# A nanobody against a Lacticaseibacillus DUF2187 protein

Our target is a DUF2187 domain-containing protein from Lacticaseibacillus, possibly just one domain of it: MDAITRDAIVACAANGNMEHDFIGQVVKVYENSALVQILEHHADDRMNARELLHQVVISLRQMTVMTPGRPAEEEAAEALESVG

Our starting binder is a 126-residue nanobody: QVQLQESGGGLVQAGGSLRLSCAASGSKFGLPYMGWYRQAPGKEREFVAGIAISGRTKYADSVKGRFTISRDNAKNTVYLQMNSLKPEDTAVYYCAVNLSSDYDEIHFEESEMDYWGQGTQVTVSS

Folding the sequences together gives this model.
């Protein structure tokens, strides 16, 4: 089970903002969710993706890592450095 | 402002193999569609193979079973493994990307590609 970290490519489950599953890339990780750049989506979600400006906050529980992102150790180090 | 760098071309005898690579730089995010096209002297450029960020692939009929496309999403790099090469595979091979986010096989069409590489020569001697 790969950690969800910045730059990971993730399969995301449909939710209230996207009617179908989609592929995204993690931009920023929060405690229980992540901001995801929408990379590939069902054609029926074209307008939904456009309205979201191709970025959506989605629960970590609704995503599965397809391609690992930054190592968890590197992500943790960057989180400590971003005090502010 | 995506930049594409092909490598791996060269001279090979019929029946041989080559592996082409194309590294993309200048993109903040993973590239939705990456593909390979080729142009033989005096002919129109033609589709060879394409791969979506999801892993879905498409091949031209002339290369099915001989060529395999793959990608390394962490490196934004696409590969073309070319086996059982024939003289008719001789061409300049181009890497291309399409930034469209909705899935449709139309996005592998030449006219839909947003960025192109400079090409790498593949020559298959008989």
């Amino acid at each position: 089970m790969d950690a969800i970290t910045r730059d990971a490519i993730v399969a995301c489950a449909a939710n209230g903002n996207m009617e179908h599953d989609f592929i995204g890339q993690v931009v920023k990780v929060y405690e229980n969710s992540a901001l995801v750049q929408i990379l590939e989506h069902h054609a029926d979600d074209r307008m939904n993706a456009r309205e979201l400006l191709h970025q959506v906050v989605i629960s970590l529980r609704q995503m599965t890592v397809m391609t690992p992102g930054r190592p968890a150790e590197e992500e943790a180090a960057e989180a400590l450095e971003s005090v502010g | 402002q995506v930049q594409l760098q092909e490598s791996g071309g060269g001279l090979v005898q019929a029946g041989g193999s080559l592996r082409l690579s194309c590294a993309a730089s200048g993109s903040k995010f993973g590239l939705p569609y990456m593909g390979w096209y080729r142009q033989a002297p005096g002919k129109e450029r033609e589709f060879v193979a394409g791969i979506a960020i999801s892993g879905r692939t498409k091949y031209a009929d002339s290369v099915k079973g001989r060529f395999t496309i793959s990608r390394d999403n962490a490196k934004n790099t696409v590969y073309l493994q070319m086996n059982s090469l024939k003289p008719e595979d001789t061409a300049v091979y181009y890497c291309a990307v399409n930034l469209s986010s909705d899935y449709d096989e139309i996005h592998f069409e030449e006219s839909e590609m947003d960025y192109w590489g400079q090409g790498t020569q593949v020559t298959v001697s008989s």

On the target, the site spans a strand surface carrying I9, I23, Q25, V27, Q37, L39 and E40, loop residues including D21, H41, H42 and A43, and R46 in a helix. Numbering runs sequentially along each chain, without an antibody scheme, and substitutions always belong to the binder. Every structure and every change in binding we discuss is computed, not measured.

## CDR1 and the strand surface

We begin with F29W in CDR1 and Y103K in CDR3. Against the target, this mutant is predicted to perform better than the starting design. Binder F29 rests on target Q25, V27 and Q37, and the larger tryptophan also reaches L39. Meanwhile, binder position 103 gives up its packing on target E40 and its backbone hydrogen bond with H41. The broader ring plausibly outweighs that loss, although the two changes are not separated. We carry both forward as the current lead.

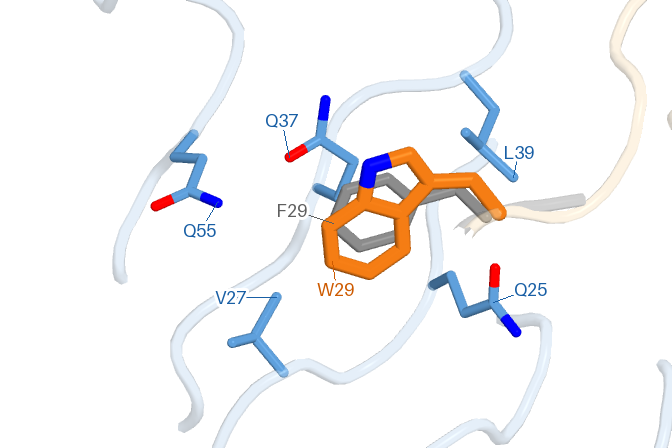
F29W beside target Q25, V27, Q37 and L39, with the old side chain gray, the new one orange and target residues blue. In every panel, a dashed line is a polar contact in that particular model; only those that persist from model to model count as bonds in the text.

With G30A, Y33A, S101A and K103W, predicted affinity sinks below the current lead. Binder A30 picks up target I9, A101 and W103 make backbone hydrogen bonds with target H41, and W103 lies against E40. In exchange, binder position 33 leaves target E40 and binder S54 leaves target I23. Those losses may matter, but the contacts alone don't explain the decline.

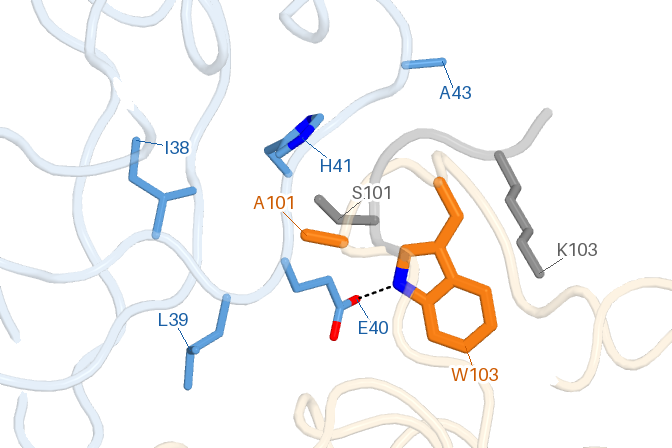
K103W and S101A near target L39, E40 and H41, with the old binder laid onto the new pose.

Were the binder to take on S54H, S101T and D104S, we would expect a large loss of binding. No reliable placement emerges. In the current lead, binder S101 and D104 make little or no contact, whereas S54 in CDR2 touches target I23 and hydrogen-bonds to E40. A bulky histidine may not fit where that small hydroxyl does.

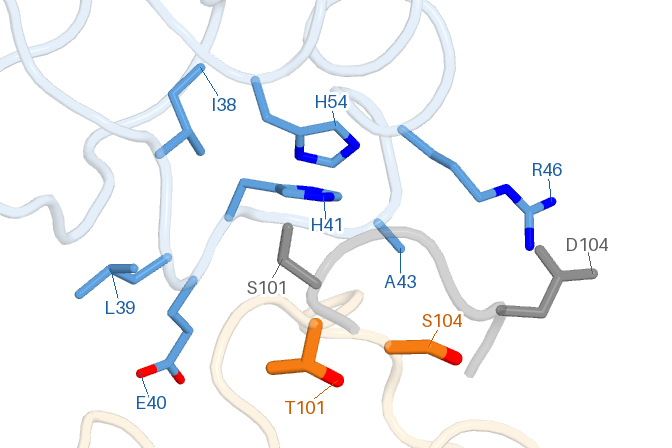
S101T and D104S with target E40, H41, A43 and R46.

Against the target, the W29Q, P32Y, I53L and S101N mutant is predicted to perform far worse than the current lead. Its position on the target is uncertain. It removes the tryptophan ring and reshapes binder I53, which nestles among target I9, I23, L39 and E40. Two well-packed positions change at once, so either could be responsible, as could the other substitutions.

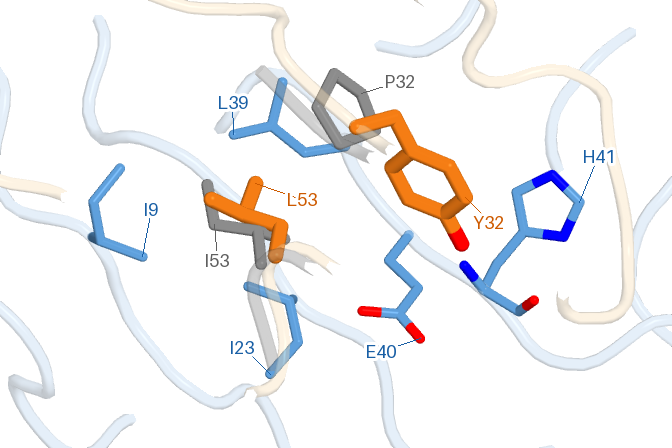
I53L and P32Y near target I9, I23 and L39, with the mutant laid onto the earlier pose.

The computed affinity of the W29R, G30M, S101K and D102T mutant falls far below the current lead. Again we have no dependable complex to inspect. A flexible, charged arginine seems a poor replacement for a flat ring over target V27 and L39, but we cannot single it out.

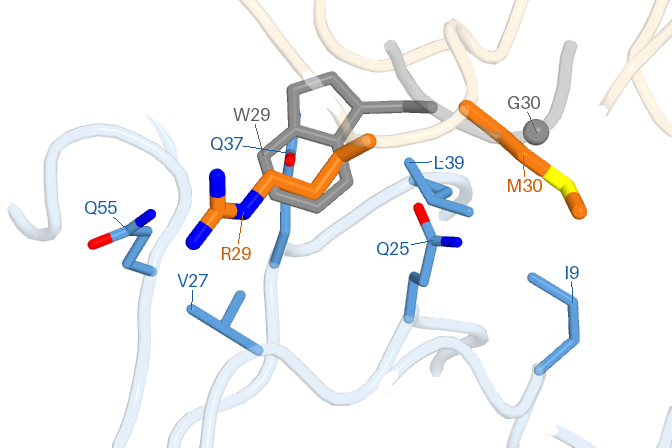
W29R and G30M with target I9, Q25, V27 and L39.

Were the binder to adopt W29K and Y33L, the predicted result would be a large loss of binding. Binder K29 only grazes target Q25, and L33 loses the tyrosine's contact with target E40. Binder K28 gains a backbone hydrogen bond to target Q25, but sits near the like charge of target R70. Lost aromatic packing and some repulsion are a reasonable explanation.

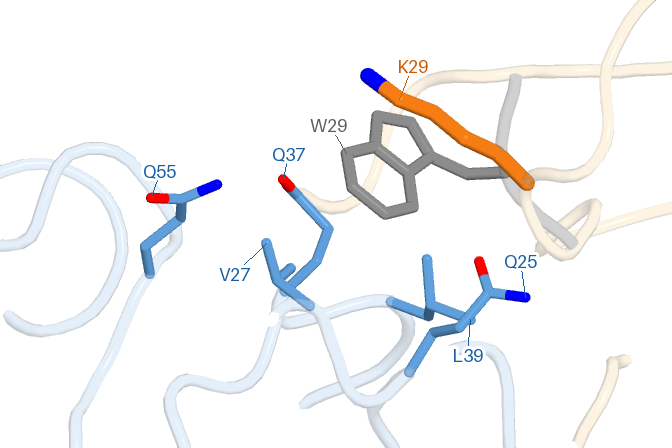
W29K beside target Q25, V27, Q37 and L39.

Against the target, Y33W with I53A and D104Q is modelled as performing far worse than the current lead. The binder finds no convincing placement. Alanine at binder position 53 offers little to cover target I9, I23 and L39, which may leave that hydrophobic patch underfilled.

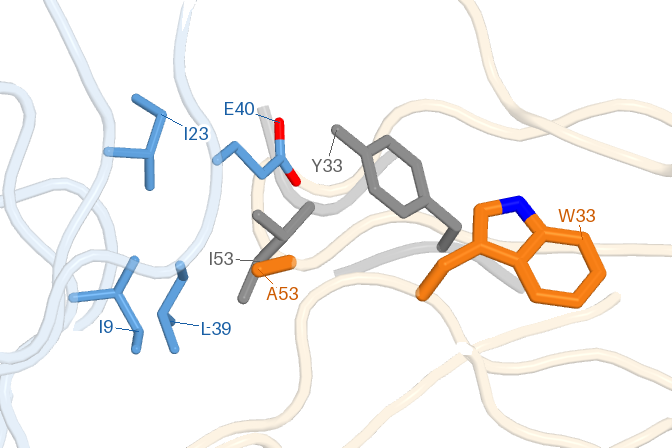
I53A and Y33W with target I9, I23, L39 and E40.

With W29F, Y33A, S101A and I106L, expected affinity drops far below the current lead. There is no trustworthy structure. Binder I106 has no stable contact to lose, so suspicion falls more naturally on shrinking the ring at 29 and removing the one at 33, which lies against target E40.

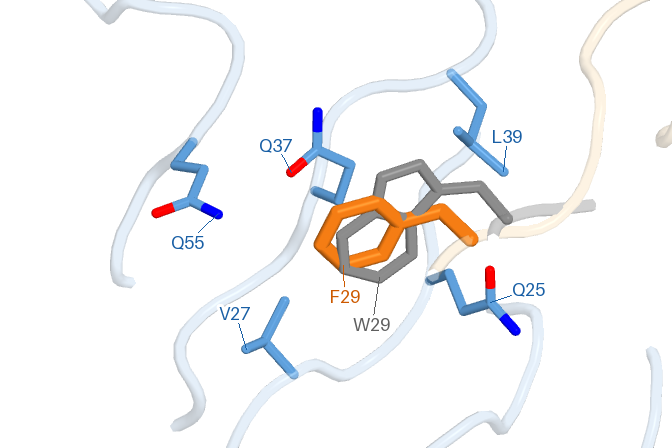
W29F beside target Q25, V27, Q37 and L39.

## Around target L39, E40 and H41

Were we to introduce G30A and D102F, the prediction would be a large loss of binding. In the current lead, binder G30 hydrogen-bonds to target Q25 through its backbone, and D102 only brushes target H41 and R46. The mutant cannot be placed reliably, and those modest contacts don't tell us why.

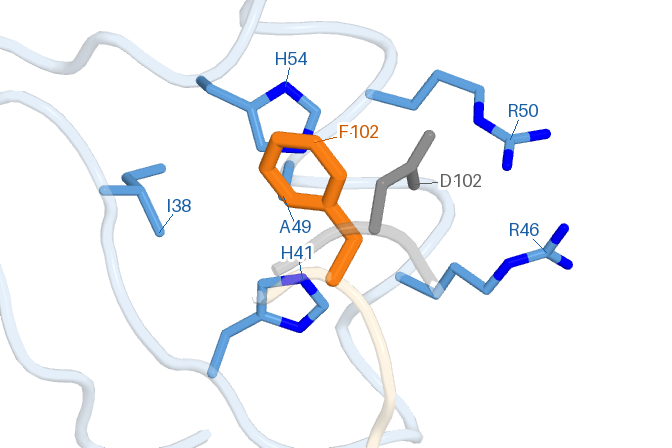
D102F near target H41 and R46, with the mutant laid onto the earlier pose.

Against the target, the W29F, Y33A and D102P mutant is predicted to do far worse than the current lead. Its placement is also unresolved. It repeats the earlier pair of CDR1 substitutions and adds a proline, which could restrict the CDR3 backbone near target H41.

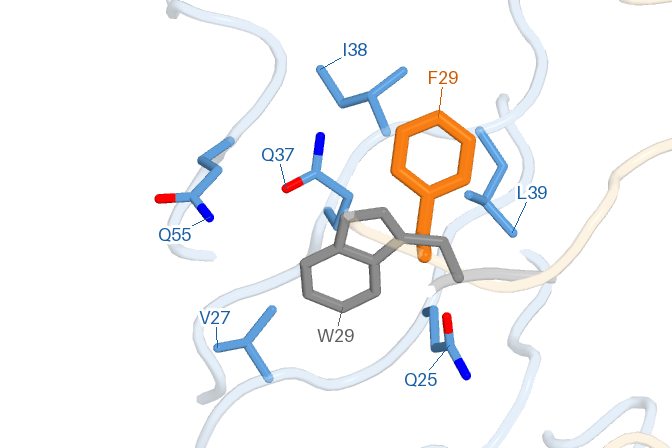
W29F with target V27, Q37 and L39.

For G30Y, I53V and K103T, computed affinity sinks below the current lead. Binder Y30 spreads over target D7, I9, Q25 and L39, and T103 engages E40 and H41. But binder V53 lacks the isoleucine's contacts with target I9 and I23, S54 also leaves I23, and W29 stops packing on Q25, though it gains a hydrogen bond to Q37. Perhaps the large tyrosine displaces its neighbours, so that new contacts come at the expense of old ones.

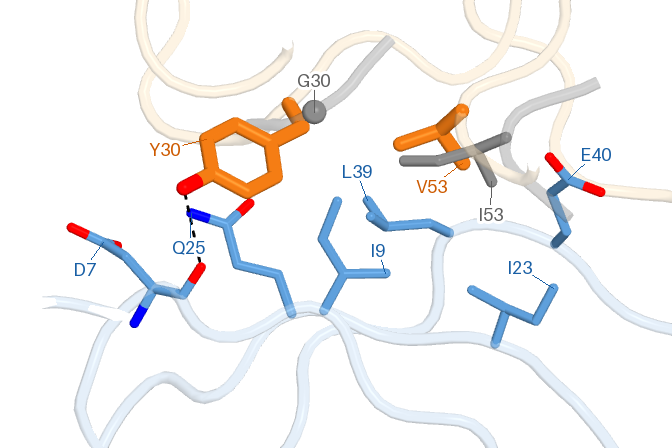
I53V and G30Y with target D7, I9, I23 and L39.

Were the binder to take on W29S and Y33W, we would expect a loss of binding. Binder S29 makes only glancing contact with target Q25, and W33 fails to keep the tyrosine's hold on target E40. Apparently a larger ring at 33 does not make up for removing the one at 29.

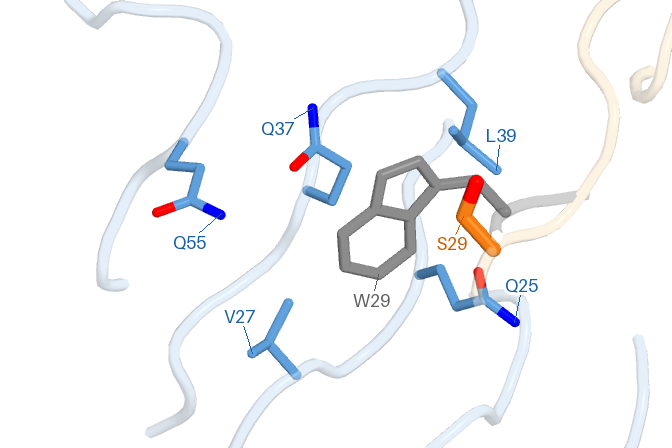
W29S beside target Q25, V27, Q37 and L39.

Against the target, the I53F, S101D and D102S mutant is predicted to perform far worse than the current lead. No firm placement results. Phenylalanine may crowd the space that binder I53 fills, and aspartate at 101 could bring a negative charge near target E40. Both remain conjectures.

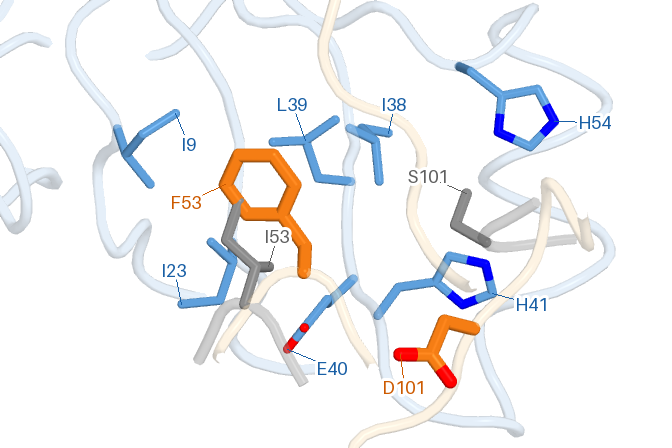
I53F and S101D with target I9, I23, L39, E40 and H41.

## CDR3 and the histidine loop

With A52L, K103Y and E110P, predicted affinity rises above the current lead. Binder L52 packs on target E40, which alanine hardly reaches. The restored Y103 lies against target E40, H41 and H42 and regains the backbone hydrogen bond with H41. Binder E105 forms a salt bridge with target R46, while binder R56 loses its bridge to E40. Binder P110, like the glutamate before it, has no steady contact. Closer packing around the histidine loop plausibly drives the gain, and all three substitutions join the current lead.

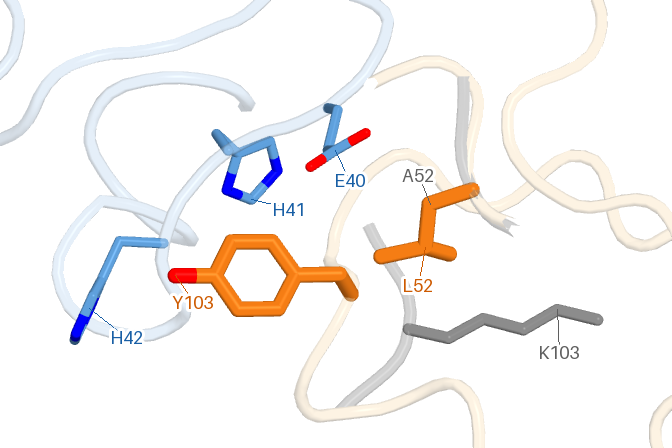
K103Y and A52L with target E40, H41 and H42, with the old binder laid onto the new pose.

Were this new lead to take on G30A, I53V, S101A and D102F, the predicted result would be an improvement in binding. Binder A30 adds packing on target I9 and keeps its backbone bond to Q25. Binder V53 retains all the isoleucine's partners, and A101 keeps the backbone bond with target H41. Binder F102 trades a salt bridge with target R46 for packing against it, while still touching H41 and A43. Binder Y103 also gains a hydrogen bond to the backbone of target D21.

We keep all four, and notice that each has appeared in a mutant that fared worse. Context evidently matters: perhaps Y103 now holds CDR3 where the phenylalanine can fit, while binder E105 supplies the charge partner for target R46.

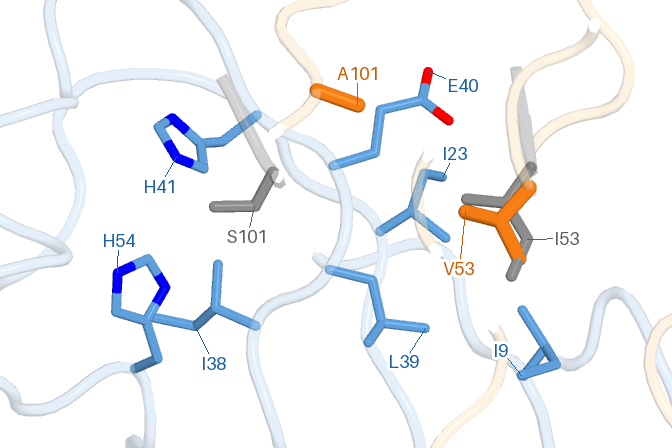
I53V and S101A with target I9, I23, L39, E40 and H41.

Against the target, the L31I and F108I mutant is predicted to perform on par with the current lead. Neither position has a steady target contact before or after, which fits the neutral result. We keep neither substitution.

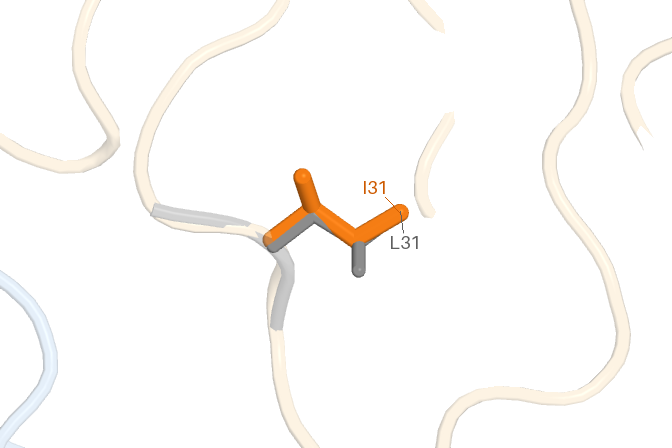
L31I, with no target residue close enough to be drawn.

With V53Y, S54N, A101K and Y103S, modelled affinity falls far below the current lead. We get no reliable complex. Three small side chains at the interface grow, while the ring against target E40, H41 and H42 disappears. Crowding and lost packing could both contribute.

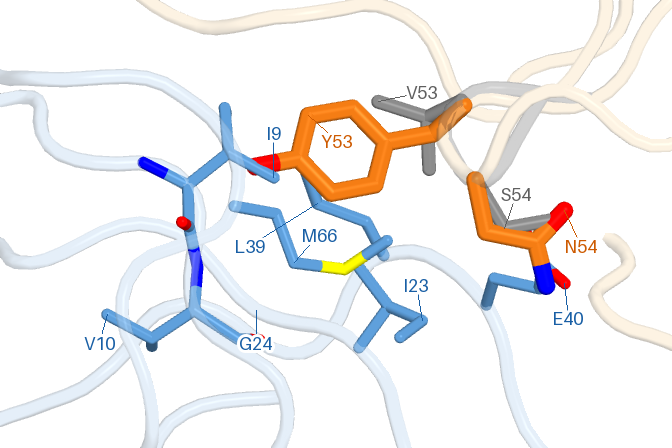
V53Y and S54N near target I9, I23, L39 and E40, with the mutant laid onto the earlier pose.

Were the binder to adopt K28P, A101R, Y103F and D104G, we would expect a large loss of binding. Binder R101 loses the backbone bond with target H41. Binder F103 keeps its own, but loses target D21 and H42, and G104 gives up the aspartate's hydrogen bonds to target H42 and A43. In CDR2, V53 slips off target I23 and E40. The damage seems to spread beyond the substituted positions, and the current lead stands.

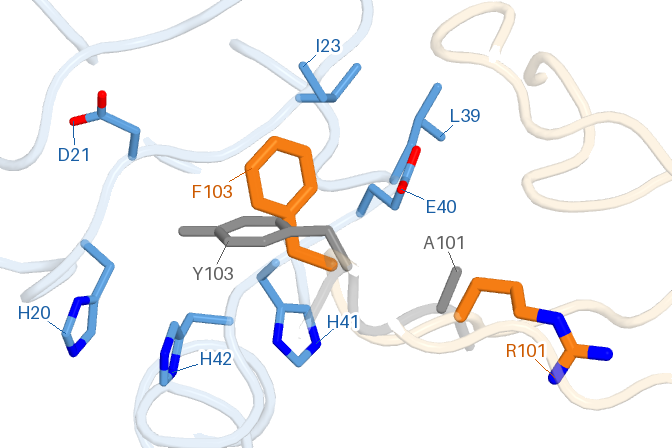
Y103F and A101R with target D21, I23, E40, H41 and H42.

## The interface as a whole

Our best design carries F29W, G30A, A52L, I53V, S101A, D102F and E110P, with tyrosine back at 103. Its interface is confidently modelled, and it is predicted to bind far better than the start. Here is its sequence: QVQLQESGGGLVQAGGSLRLSCAASGSKWALPYMGWYRQAPGKEREFVAGILVSGRTKYADSVKGRFTISRDNAKNTVYLQMNSLKPEDTAVYYCAVNLSAFYDEIHFEPSEMDYWGQGTQVTVSS

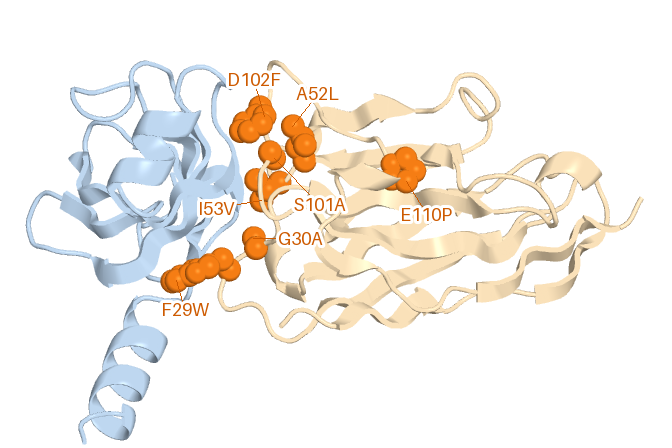
The final complex, with the target pale blue, the binder pale orange and side chains that differ from the start as orange spheres.

So what does this target want? Most substitutions travel in groups, so we are reading patterns. On the strand surface, the predictions favor tryptophan at binder position 29 over target V27 and Q37, and a small residue at 30 beside I9. In CDR2, they favor leucine at 52 against target E40, valine or isoleucine at 53 among I9, I23 and L39, and serine at 54 to hydrogen-bond with E40.

Along the histidine loop, they favor a small residue at binder position 101, with the backbones of 101 and 103 bonding to target H41. Tyrosine at 103 packs there and reaches target D21, and in its company phenylalanine suits 102. Acidic binder residues at 104 and 105 engage target H42, A43 and R46.

The predictions argue against polar or charged replacements at binder position 29, aromatic rings or alanine at 53, larger side chains at 54 and charges at 101. Replacing binder Y33 also accompanies only losses, although it is not among the final design's main contacts.